# A nanobody against a Bacteroidales OmpA/MotB domain protein

The target was an OmpA/MotB domain protein from Bacteroidales, and the sequence used may cover only one domain of it. The site consisted mostly of loops, with a short stretch of helix.

Target sequence: MANNKIKVTGRAQNSTALGIVHAYIQMFPKTTLADLRRAFPNDIAPDKGVDELFLPVAEAEARNAKSDMSLYFVKGERPLNLADGTKIALSQIWTAKSLANLVAVAEKIGIEAETNKDSGKNFNASGFFIEYLNGWKPDAPKKGCLGMLALLTMVGGGAAWWLIG

Starting nanobody (VHH): QVQLQESGGGSVQAGGSLRLSCVASGSSISNYEMDWYRQAPGKQRELVAGITSSGSTTYGDFVKGRFTISRDNAKNTVYLQMDSLKPEDTAVYYCAAARTLANNIIDTYWGHGTQVTVSS

Predicted structure:
């Protein structure tokens, strides 16, 4: 769409959700946990044993340890590192309905998203890829403000994408 | 949980071929999607090929028909046949097993990696 800034393609429902949050953080790199909770309120996914979409990693690990299954993205590159140094985890538990709710919220802020395993040509290890649209690109990272440095490719709003771990 | 061990890496001249193997233990791979990823120095780990439990395959754009993933559930093994190798294919190659529940990827288990080096 002409006003969209980022497209996320996910390999599965939950990796699509993770990609959406990564795209949000690229748009708003100073985002805090409180900001994420306001942008993506818990009523997006109101049930199924997950009452918080986002938790600090230590709390998310505790929830996973009490469950028969891993409820939160706590391993590898999947936790989210926020600019204030907070490390948080997104819920791994998504349905077609709760993902559609998340996509609807994301679309209002210029993020389009789909799950499409057949477009997996460019998936990262977290199971998604990001494309920049309509000439939009993330702001250049400030030195000393981020724990990670993102490299940008100037391709006129084309198919440049980066993973922030 | 499943443990994965890659083998078959090494050095080869451009245009050559290698066959990677990944042997699983601890659980059968029959119900797992099996993937190969690669990571070159300073780059993100990227999907090379994937094969579902039903045998459907996916390949990264850079593969362009040069690689073939296959699985042998009876031997608990997944393979990557790599032909027409280029220096750009130089990387550590990782086997991965993904468990899916209700269209979510819940667990991913990783091998230790095997080095592939392609000389020009």
């Amino acid at each position: 769409m002409a006003n969209n800034k980022i497209k996320v393609t996910g390999r599965a429902q939950n990796s699509t959700a993770l990609g959406i949050v990564h795209a949000y953080i690229q748009m708003f790199p100073k985002t805090t946990l409180a900001d994420l909770r306001r942008a993506f309120p818990n009523d997006i996914a109101p049930d199924k044993g997950v009452d918080e979409l986002f938790l600090p990693v230590a709390e998310a690990e505790a929830r996973n340890a009490k469950s028969d299954m891993s409820l939160y993205f706590v391993k590898g590159e999947r936790p989210l590192n926020l600019a204030d140094g907070t490390k948080i985890a997104l819920s791994q538990i998504w349905t077609a309905k709760s993902l559609a709710n998340l996509v609807a919220v994301a679309e209002k802020i210029g993020i389009e998203a789909e799950t499409n395993k057949d477009s997996g040509k460019n998936f990262n290890a977290s199971g998604f890829f990001i494309e920049y649209l309509n000439g939009w690109k993330p702001d250049a990272p400030k030195k000393g403000c981020l724990g990670m440095l993102a490299l940008l490719t100037m391709v006129g709003g084309g198919a440049a994408w980066w993973l922030i771990g | 949980q499943v443990q994965l061990q890659e083998s078959g890496g090494g050095s080869v001249q451009a245009g050559g071929s290698l066959r990677l193997s990944c042997v699983a233990s601890g659980s059968s791979i029959s119900n797992y999607e099996m993937d190969w990823y690669r990571q070159a120095p300073g780059k993100q780990r990227e999907l090379v090929a994937g094969i579902t439990s039903s045998g459907s395959t996916t390949y990264g754009d850079f593969v362009k028909g040069r690689f073939t993933i296959s699985r042998d559930n009876a031997k608990n093994t997944v393979y990557l046949q790599m032909d027409s190798l280029k220096p750009e294919d130089t990387a550590v190659y990782y086997c991965a097993a993904a468990r899916t529940l209700a269209n979510n990827i819940i667990d991913t288990y990783w091998g230790h990696g095997t080095q592939v080096t392609v000389s020009s």

Every structure and effect on binding here was a computational judgment based on a predicted interface, and none was measured. Numbering is sequential along each chain rather than following an antibody scheme.

In the starting model, binder E33 and D35 in CDR1 formed salt bridges with target R11, while CDR3 lay against target A12, Q13, N14, M69, S70, Q92 and W94. The binder's framework met the target loop around N122, F123 and A125. A script chose the binder mutations, and each trial was built on and compared with the best design so far, which I call the template.

## CDR3 and its neighbours

Trial 1 made L101→F/N104→D/I105→T/I106→V. Binder L101, I105 and I106 had rested against target M69, A12 and S70 respectively, and binder N104 had hydrogen-bonded to the backbone of target N14 and W94. Carrying these mutations, the binder was predicted to bind far worse than the template. No reliable pose emerged. Aspartate lacks the hydrogen-bond donor of asparagine's amide, which may have mattered, but any of the four changes could have contributed.

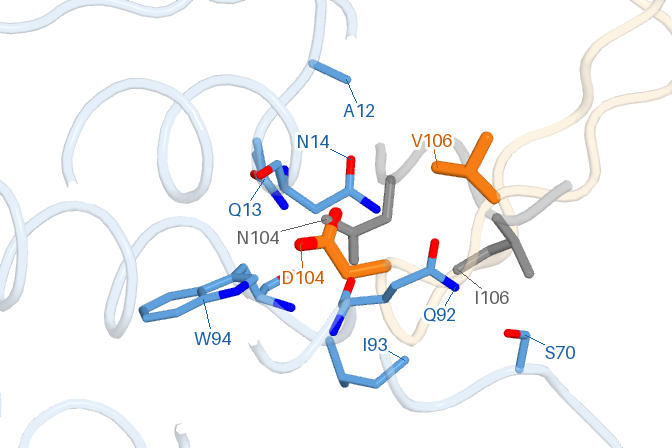
N104→D/I106→V overlaid on the template's pose near target N14, Q92 and W94, with old side chains gray, new ones orange and target residues blue. In every panel, a dashed line is a polar contact in that particular model; the text goes by what most predictions agree on, which may be fewer bonds.

Trial 2 made S28→T/T52→S/D107→A/T108→D. Binder S28 had no lasting contact, while T52, D107 and T108 had grazed target K117, S70 and R78 respectively. With these on the binder, predicted binding went down against the template. Binder D108 gained a salt bridge to target R78, but the other three new residues made no steady contact, and binder A102 lost its backbone hydrogen bond to target Q13. The added charge pair apparently did not make up for a disturbed CDR3.

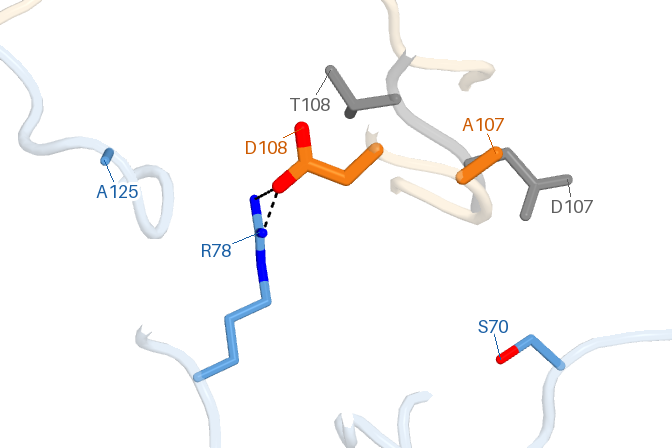
D107→A/T108→D with target S70, R78 and A125.

Trial 3 made E33→D/N103→D/N104→D/I105→W. Binder E33 had paired with target R11, and binder residues 103 to 105 had hydrogen-bonded to target Q13, N14 and W94. The modelled interface came out far worse than the template's. The binder could not be placed with confidence. A shorter reach at 33, two new charges and a bulky indole were all plausible causes.

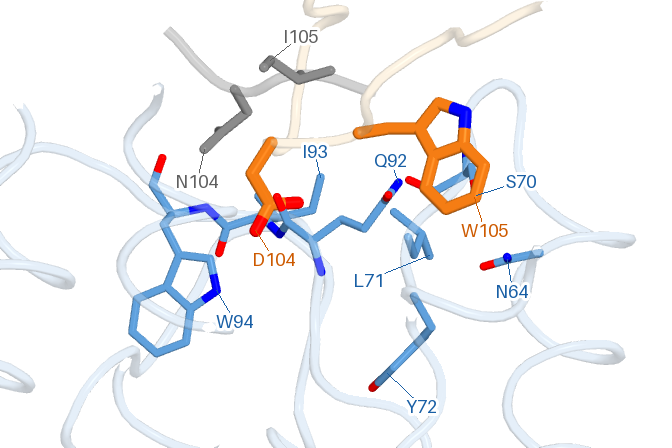
N104→D/I105→W overlaid on the template's pose near target S70, Q92 and W94.

Trial 4 made D35→S/T52→A/Y59→W/N104→L. Binder D35 had paired with target R11, binder N104 had held target N14 and W94, and binder T52 and Y59 had brushed target K117 and K121. Once these were introduced, the computed verdict was impaired binding. The binder adopted a different pose, with its L104 against target K75 and R78 and the other three new residues making no steady contact. Removing polar anchors from both CDR1 and CDR3 probably let it shift.

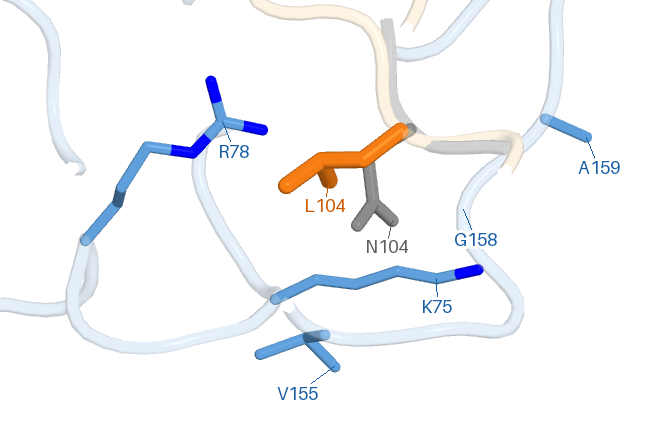
N104→L near target K75 and R78, with the old binder overlaid on the new pose.

Trial 5 made N103→K/N104→I. Binder N103 had lain against target Q13 and shared a main-chain hydrogen bond with it, next to binder N104's bonds to target N14 and W94. Carrying this pair, the binder was expected to bind far worse than the template. Its pose was uncertain. Isoleucine's side chain cannot hydrogen-bond, so loss of the amide at 104 was again a suspect, though the lysine may have shared the blame.

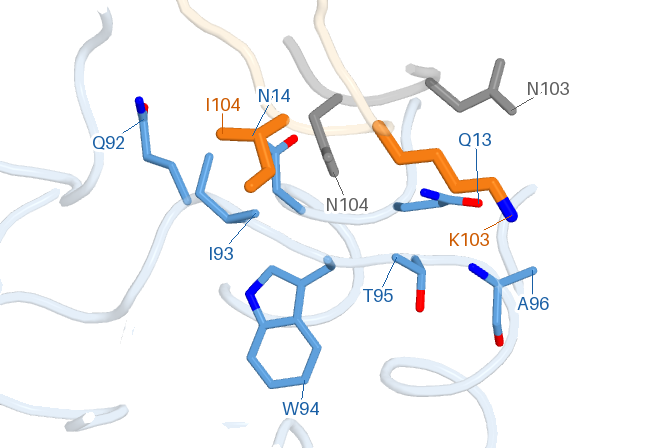
N103→K/N104→I overlaid on the template's pose near target Q13, N14 and W94.

Trial 6 made L101→V/I105→Y/I106→P/T108→V. Binder L101 had touched target M69, the backbones of binder I105 and I106 had bonded to target N14 and Q92, and binder T108 had grazed target R78. With this set, predicted binding fell far below the template's. No dependable complex was found. Proline restricts the backbone and has no amide hydrogen, so it may have suited this hydrogen-bonded stretch poorly.

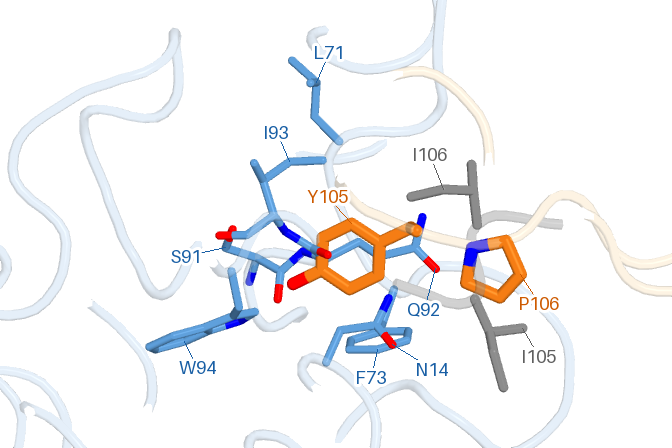
I105→Y/I106→P overlaid on the template's pose near target N14, Q92 and W94.

## Target R11 and the adjoining helix

Trial 7 made E33→V/D35→E, changing both binder acids that had paired with target R11. The predicted interface rated far worse than the template's. There was no trustworthy pose to inspect. Valine removed one charge and glutamate lengthened the other side chain, which likely spoiled the fit around the arginine's positively charged guanidinium group.

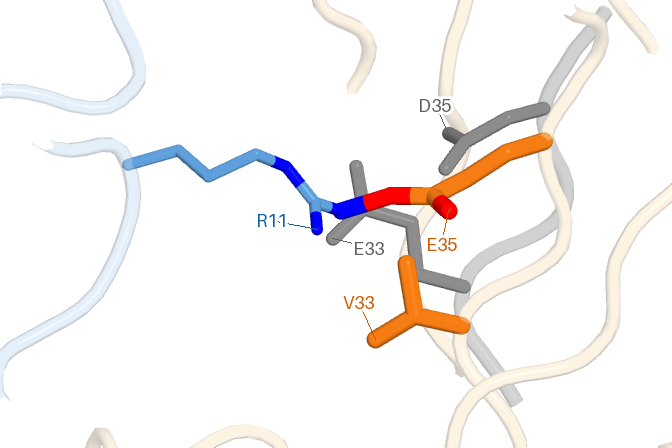
E33→V/D35→E with target R11.

Trial 8 made D35→L/T52→Y/I106→R/T108→I. Binder D35 had bridged to target R11, binder I106 had contacted target S70 and Q92, and the two threonines had skimmed target K117 and R78. With these introduced, the computed verdict was severe impairment. The model did not settle on a pose. Swapping an acid for leucine beside an arginine was one likely cost, and the larger side chains at 52 and 106 may have added crowding.

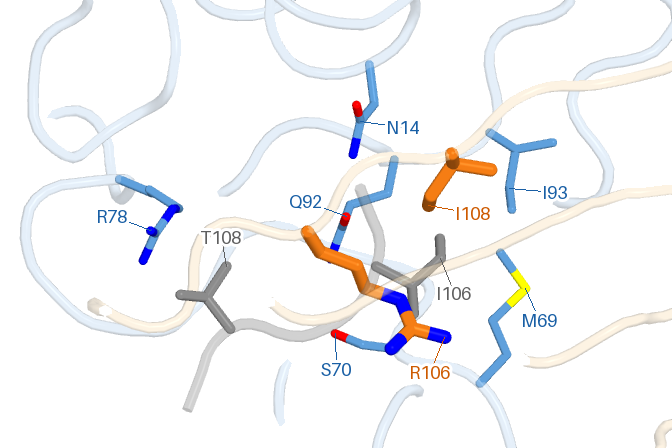
I106→R/T108→I with target M69, S70, R78 and Q92.

Trial 9 made L101→S/A102→N/N103→Y/I105→A. Binder L101 and I105 had leaned on target M69 and A12, and binder A102 and N103 had made backbone hydrogen bonds to target Q13. Carrying these changes, the binder was predicted to bind far worse than the template. Its placement was unreliable. Trimming two hydrophobic side chains may have cost packing, and even backbone bonds depend on side chains that keep a loop in shape.

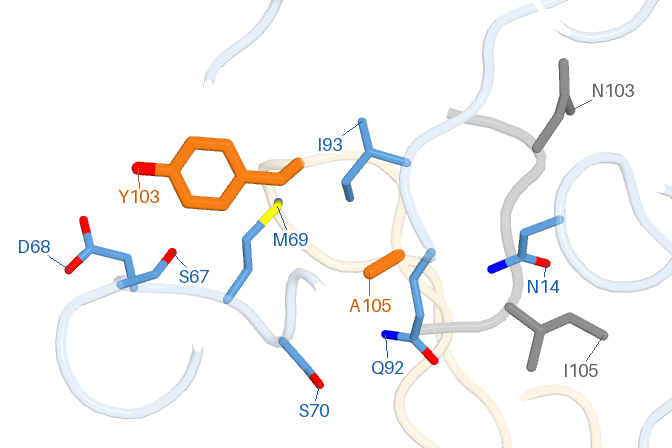
N103→Y/I105→A overlaid on the template's pose near target N14, M69 and Q92.

## The target loops around K117 and M69

Trial 10 made T58→N/L101→Y. Binder T58 in CDR2 had only just reached target K117, and binder L101 had sat against target M69. With this pair on the binder, predicted binding rose far above the template's, and the variant became the new template. Binder N58 now lay against target K117, binder Y101 kept the contact with target M69, and binder D61 gained a main-chain hydrogen bond with target G120. Closer seating on that loop could explain the gain, as could an aromatic ring against methionine, but neither mutation was tested alone.

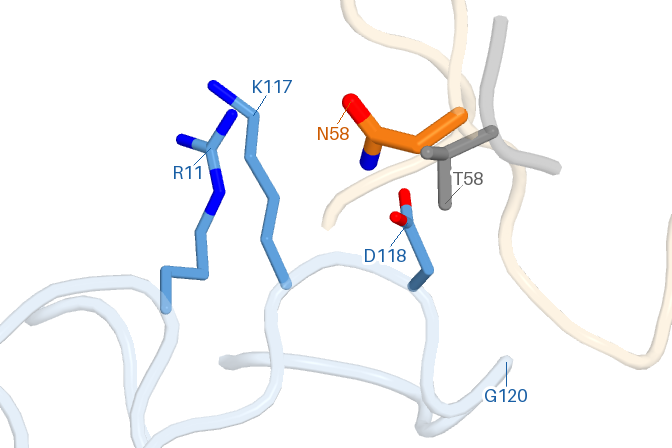
T58→N with target R11, K117, D118 and G120.

Trial 11 made D35→W/N103→H/I105→H/D107→K. Binder D35 had paired with target R11, binder N103 and I105 had lined target A12 to N14, and binder D107 had hydrogen-bonded to target S70 in this template. The computed interface was far poorer than the template's. No credible pose remained. Tryptophan put bulk where a charge partner had been, a likely problem, although the three CDR3 changes could also have been responsible.

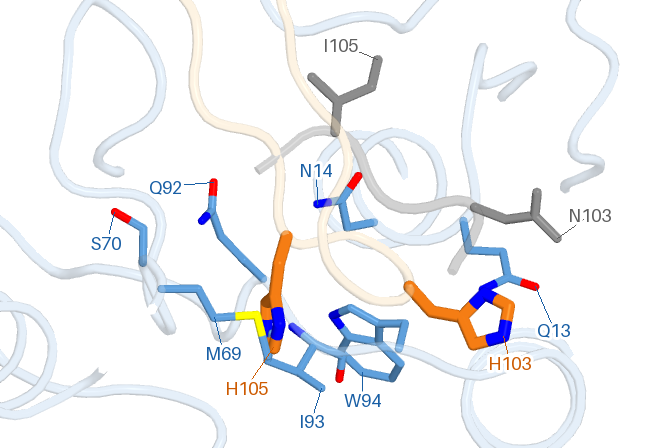
N103→H/I105→H overlaid on the template's pose near target Q13, N14 and W94.

Trial 12 made S56→K/N58→F/A98→L/T108→I. Binder S56 and A98 had no stable contacts, binder N58 had rested on target K117, and binder T108 had grazed target R78. Once these were introduced, the predicted verdict was improvement, and all four were carried forward in the template. Binder F58 lay against both target R11 and K117, and binder I105 also reached target R11. Binder L98 brushed that arginine, binder I108 brushed target R78 and A125, and binder K56 stayed free. Meanwhile, binder L47 lost its packing with target R11, and binder D61 traded hydrogen bonds to target N122 for packing against target G120. Arginine and lysine have long hydrocarbon stems, so extra nonpolar cover plausibly helped, though no single mutation could be credited.

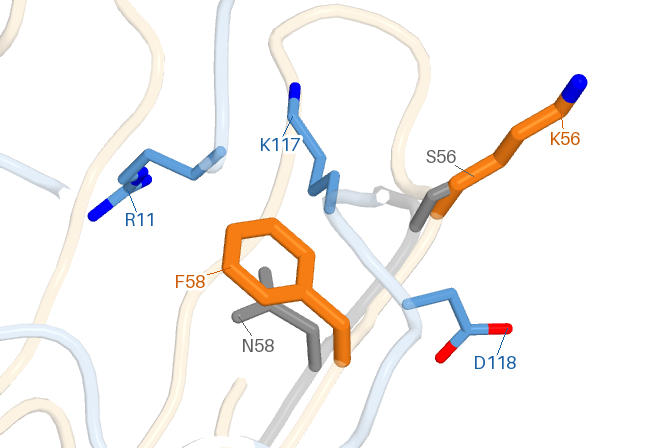
S56→K/N58→F with target R11, K117 and D118.

## The CDR1 acids

Trial 13 made E33→N/D35→S. Binder E33 had by now formed salt bridges with both target R11 and K117, and binder D35 with target R11. Carrying the two neutral residues, the binder was expected to bind far worse than the template. It had no well-defined pose, which suggested that polarity could not stand in for negative charge here.

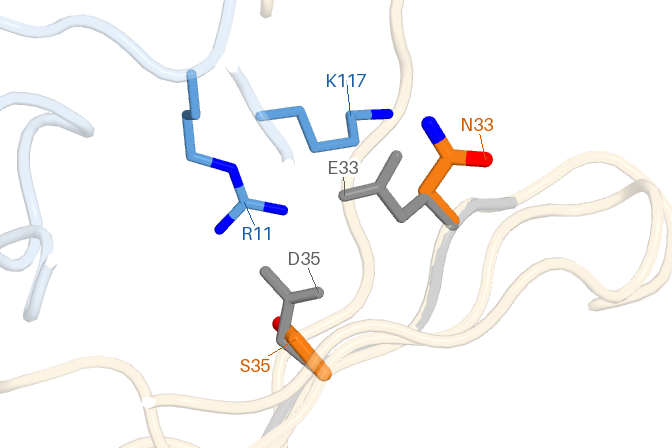
E33→N/D35→S overlaid on the template's pose near target R11 and K117.

Trial 14 made D35→E/D107→T. Binder D35 had paired with target R11, and binder D107 had lightly touched target S70 and K75. With these on the binder, predicted binding was down against the template. Binder E35 kept the salt bridge and binder K56 gained one with target D118, but binder F58 came off target R11 and binder T107 made no steady contact. The longer acid may have nudged the arginine away from the ring, though the change at 107 could also have counted.

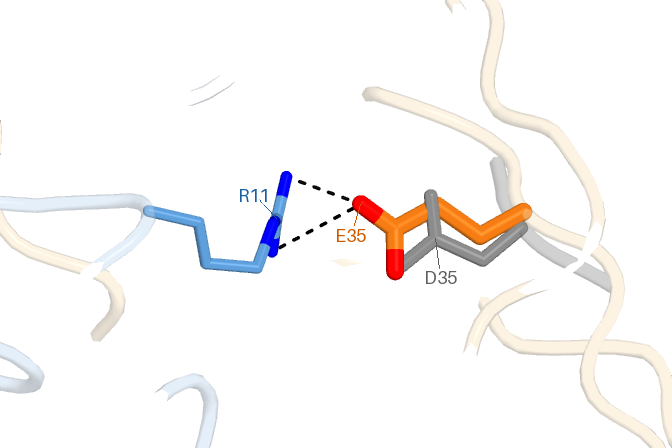
D35→E with target R11.

Trial 15 made E33→D/T52→I. Binder E33 had bridged target R11 and K117, and binder T52 had grazed that same lysine. The modelled interface rated worse than the template's. Binder D33 lost both salt bridges and, like I52, only skimmed target K117. Aspartate was probably too short, and new bonds from binder K56 to target D118 and from binder D61 to target N122 did not compensate.

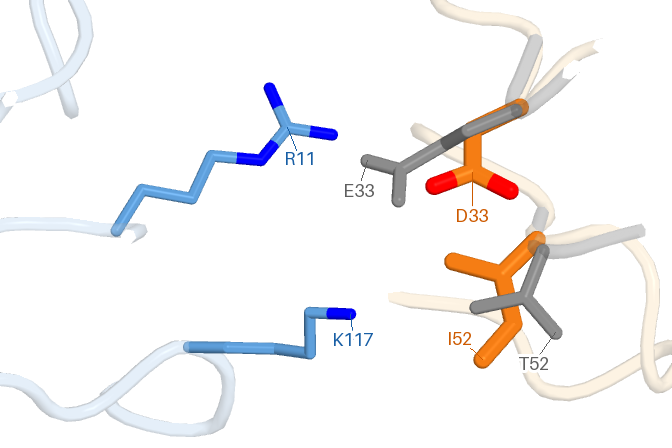
E33→D/T52→I with target R11 and K117.

## The whole interface

The best design came from trial 12. It carried S56→K/T58→F/A98→L/L101→Y/T108→I and was predicted to bind far better than the starting nanobody.

Final sequence: QVQLQESGGGSVQAGGSLRLSCVASGSSISNYEMDWYRQAPGKQRELVAGITSSGKTFYGDFVKGRFTISRDNAKNTVYLQMDSLKPEDTAVYYCAALRTYANNIIDIYWGHGTQVTVSS

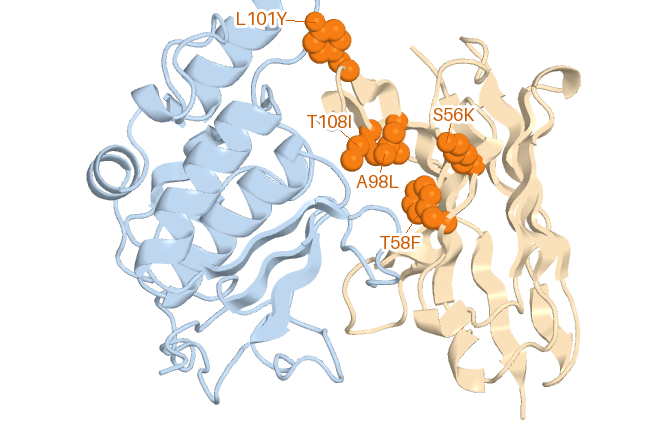
The final complex, with the target pale blue, the binder pale orange and side chains that differ from the start as orange spheres.

The predictions favored surrounding target R11 and K117 with both charge and packing: glutamate at binder 33, aspartate at 35 and phenylalanine at 58. In CDR3 they favored tyrosine at 101 against target M69 and an intact binder stretch of A102, N103, N104, I105 and I106, supplying hydrogen bonds and packing to target A12 to N14, Q92 and W94. The binder's unmutated framework residues Y37, R45, L47, D61, F62 and W110 completed the interface.

Because mutations always came in groups, these preferences for individual positions remain inferences. Still, every trial that altered binder 33, 35 or 102 to 106 lowered predicted binding. The models therefore argued against neutralizing or resizing the two acids, rewriting the centre of CDR3, or trading established contacts for a peripheral salt bridge. They favored keeping that core and adding packing around it.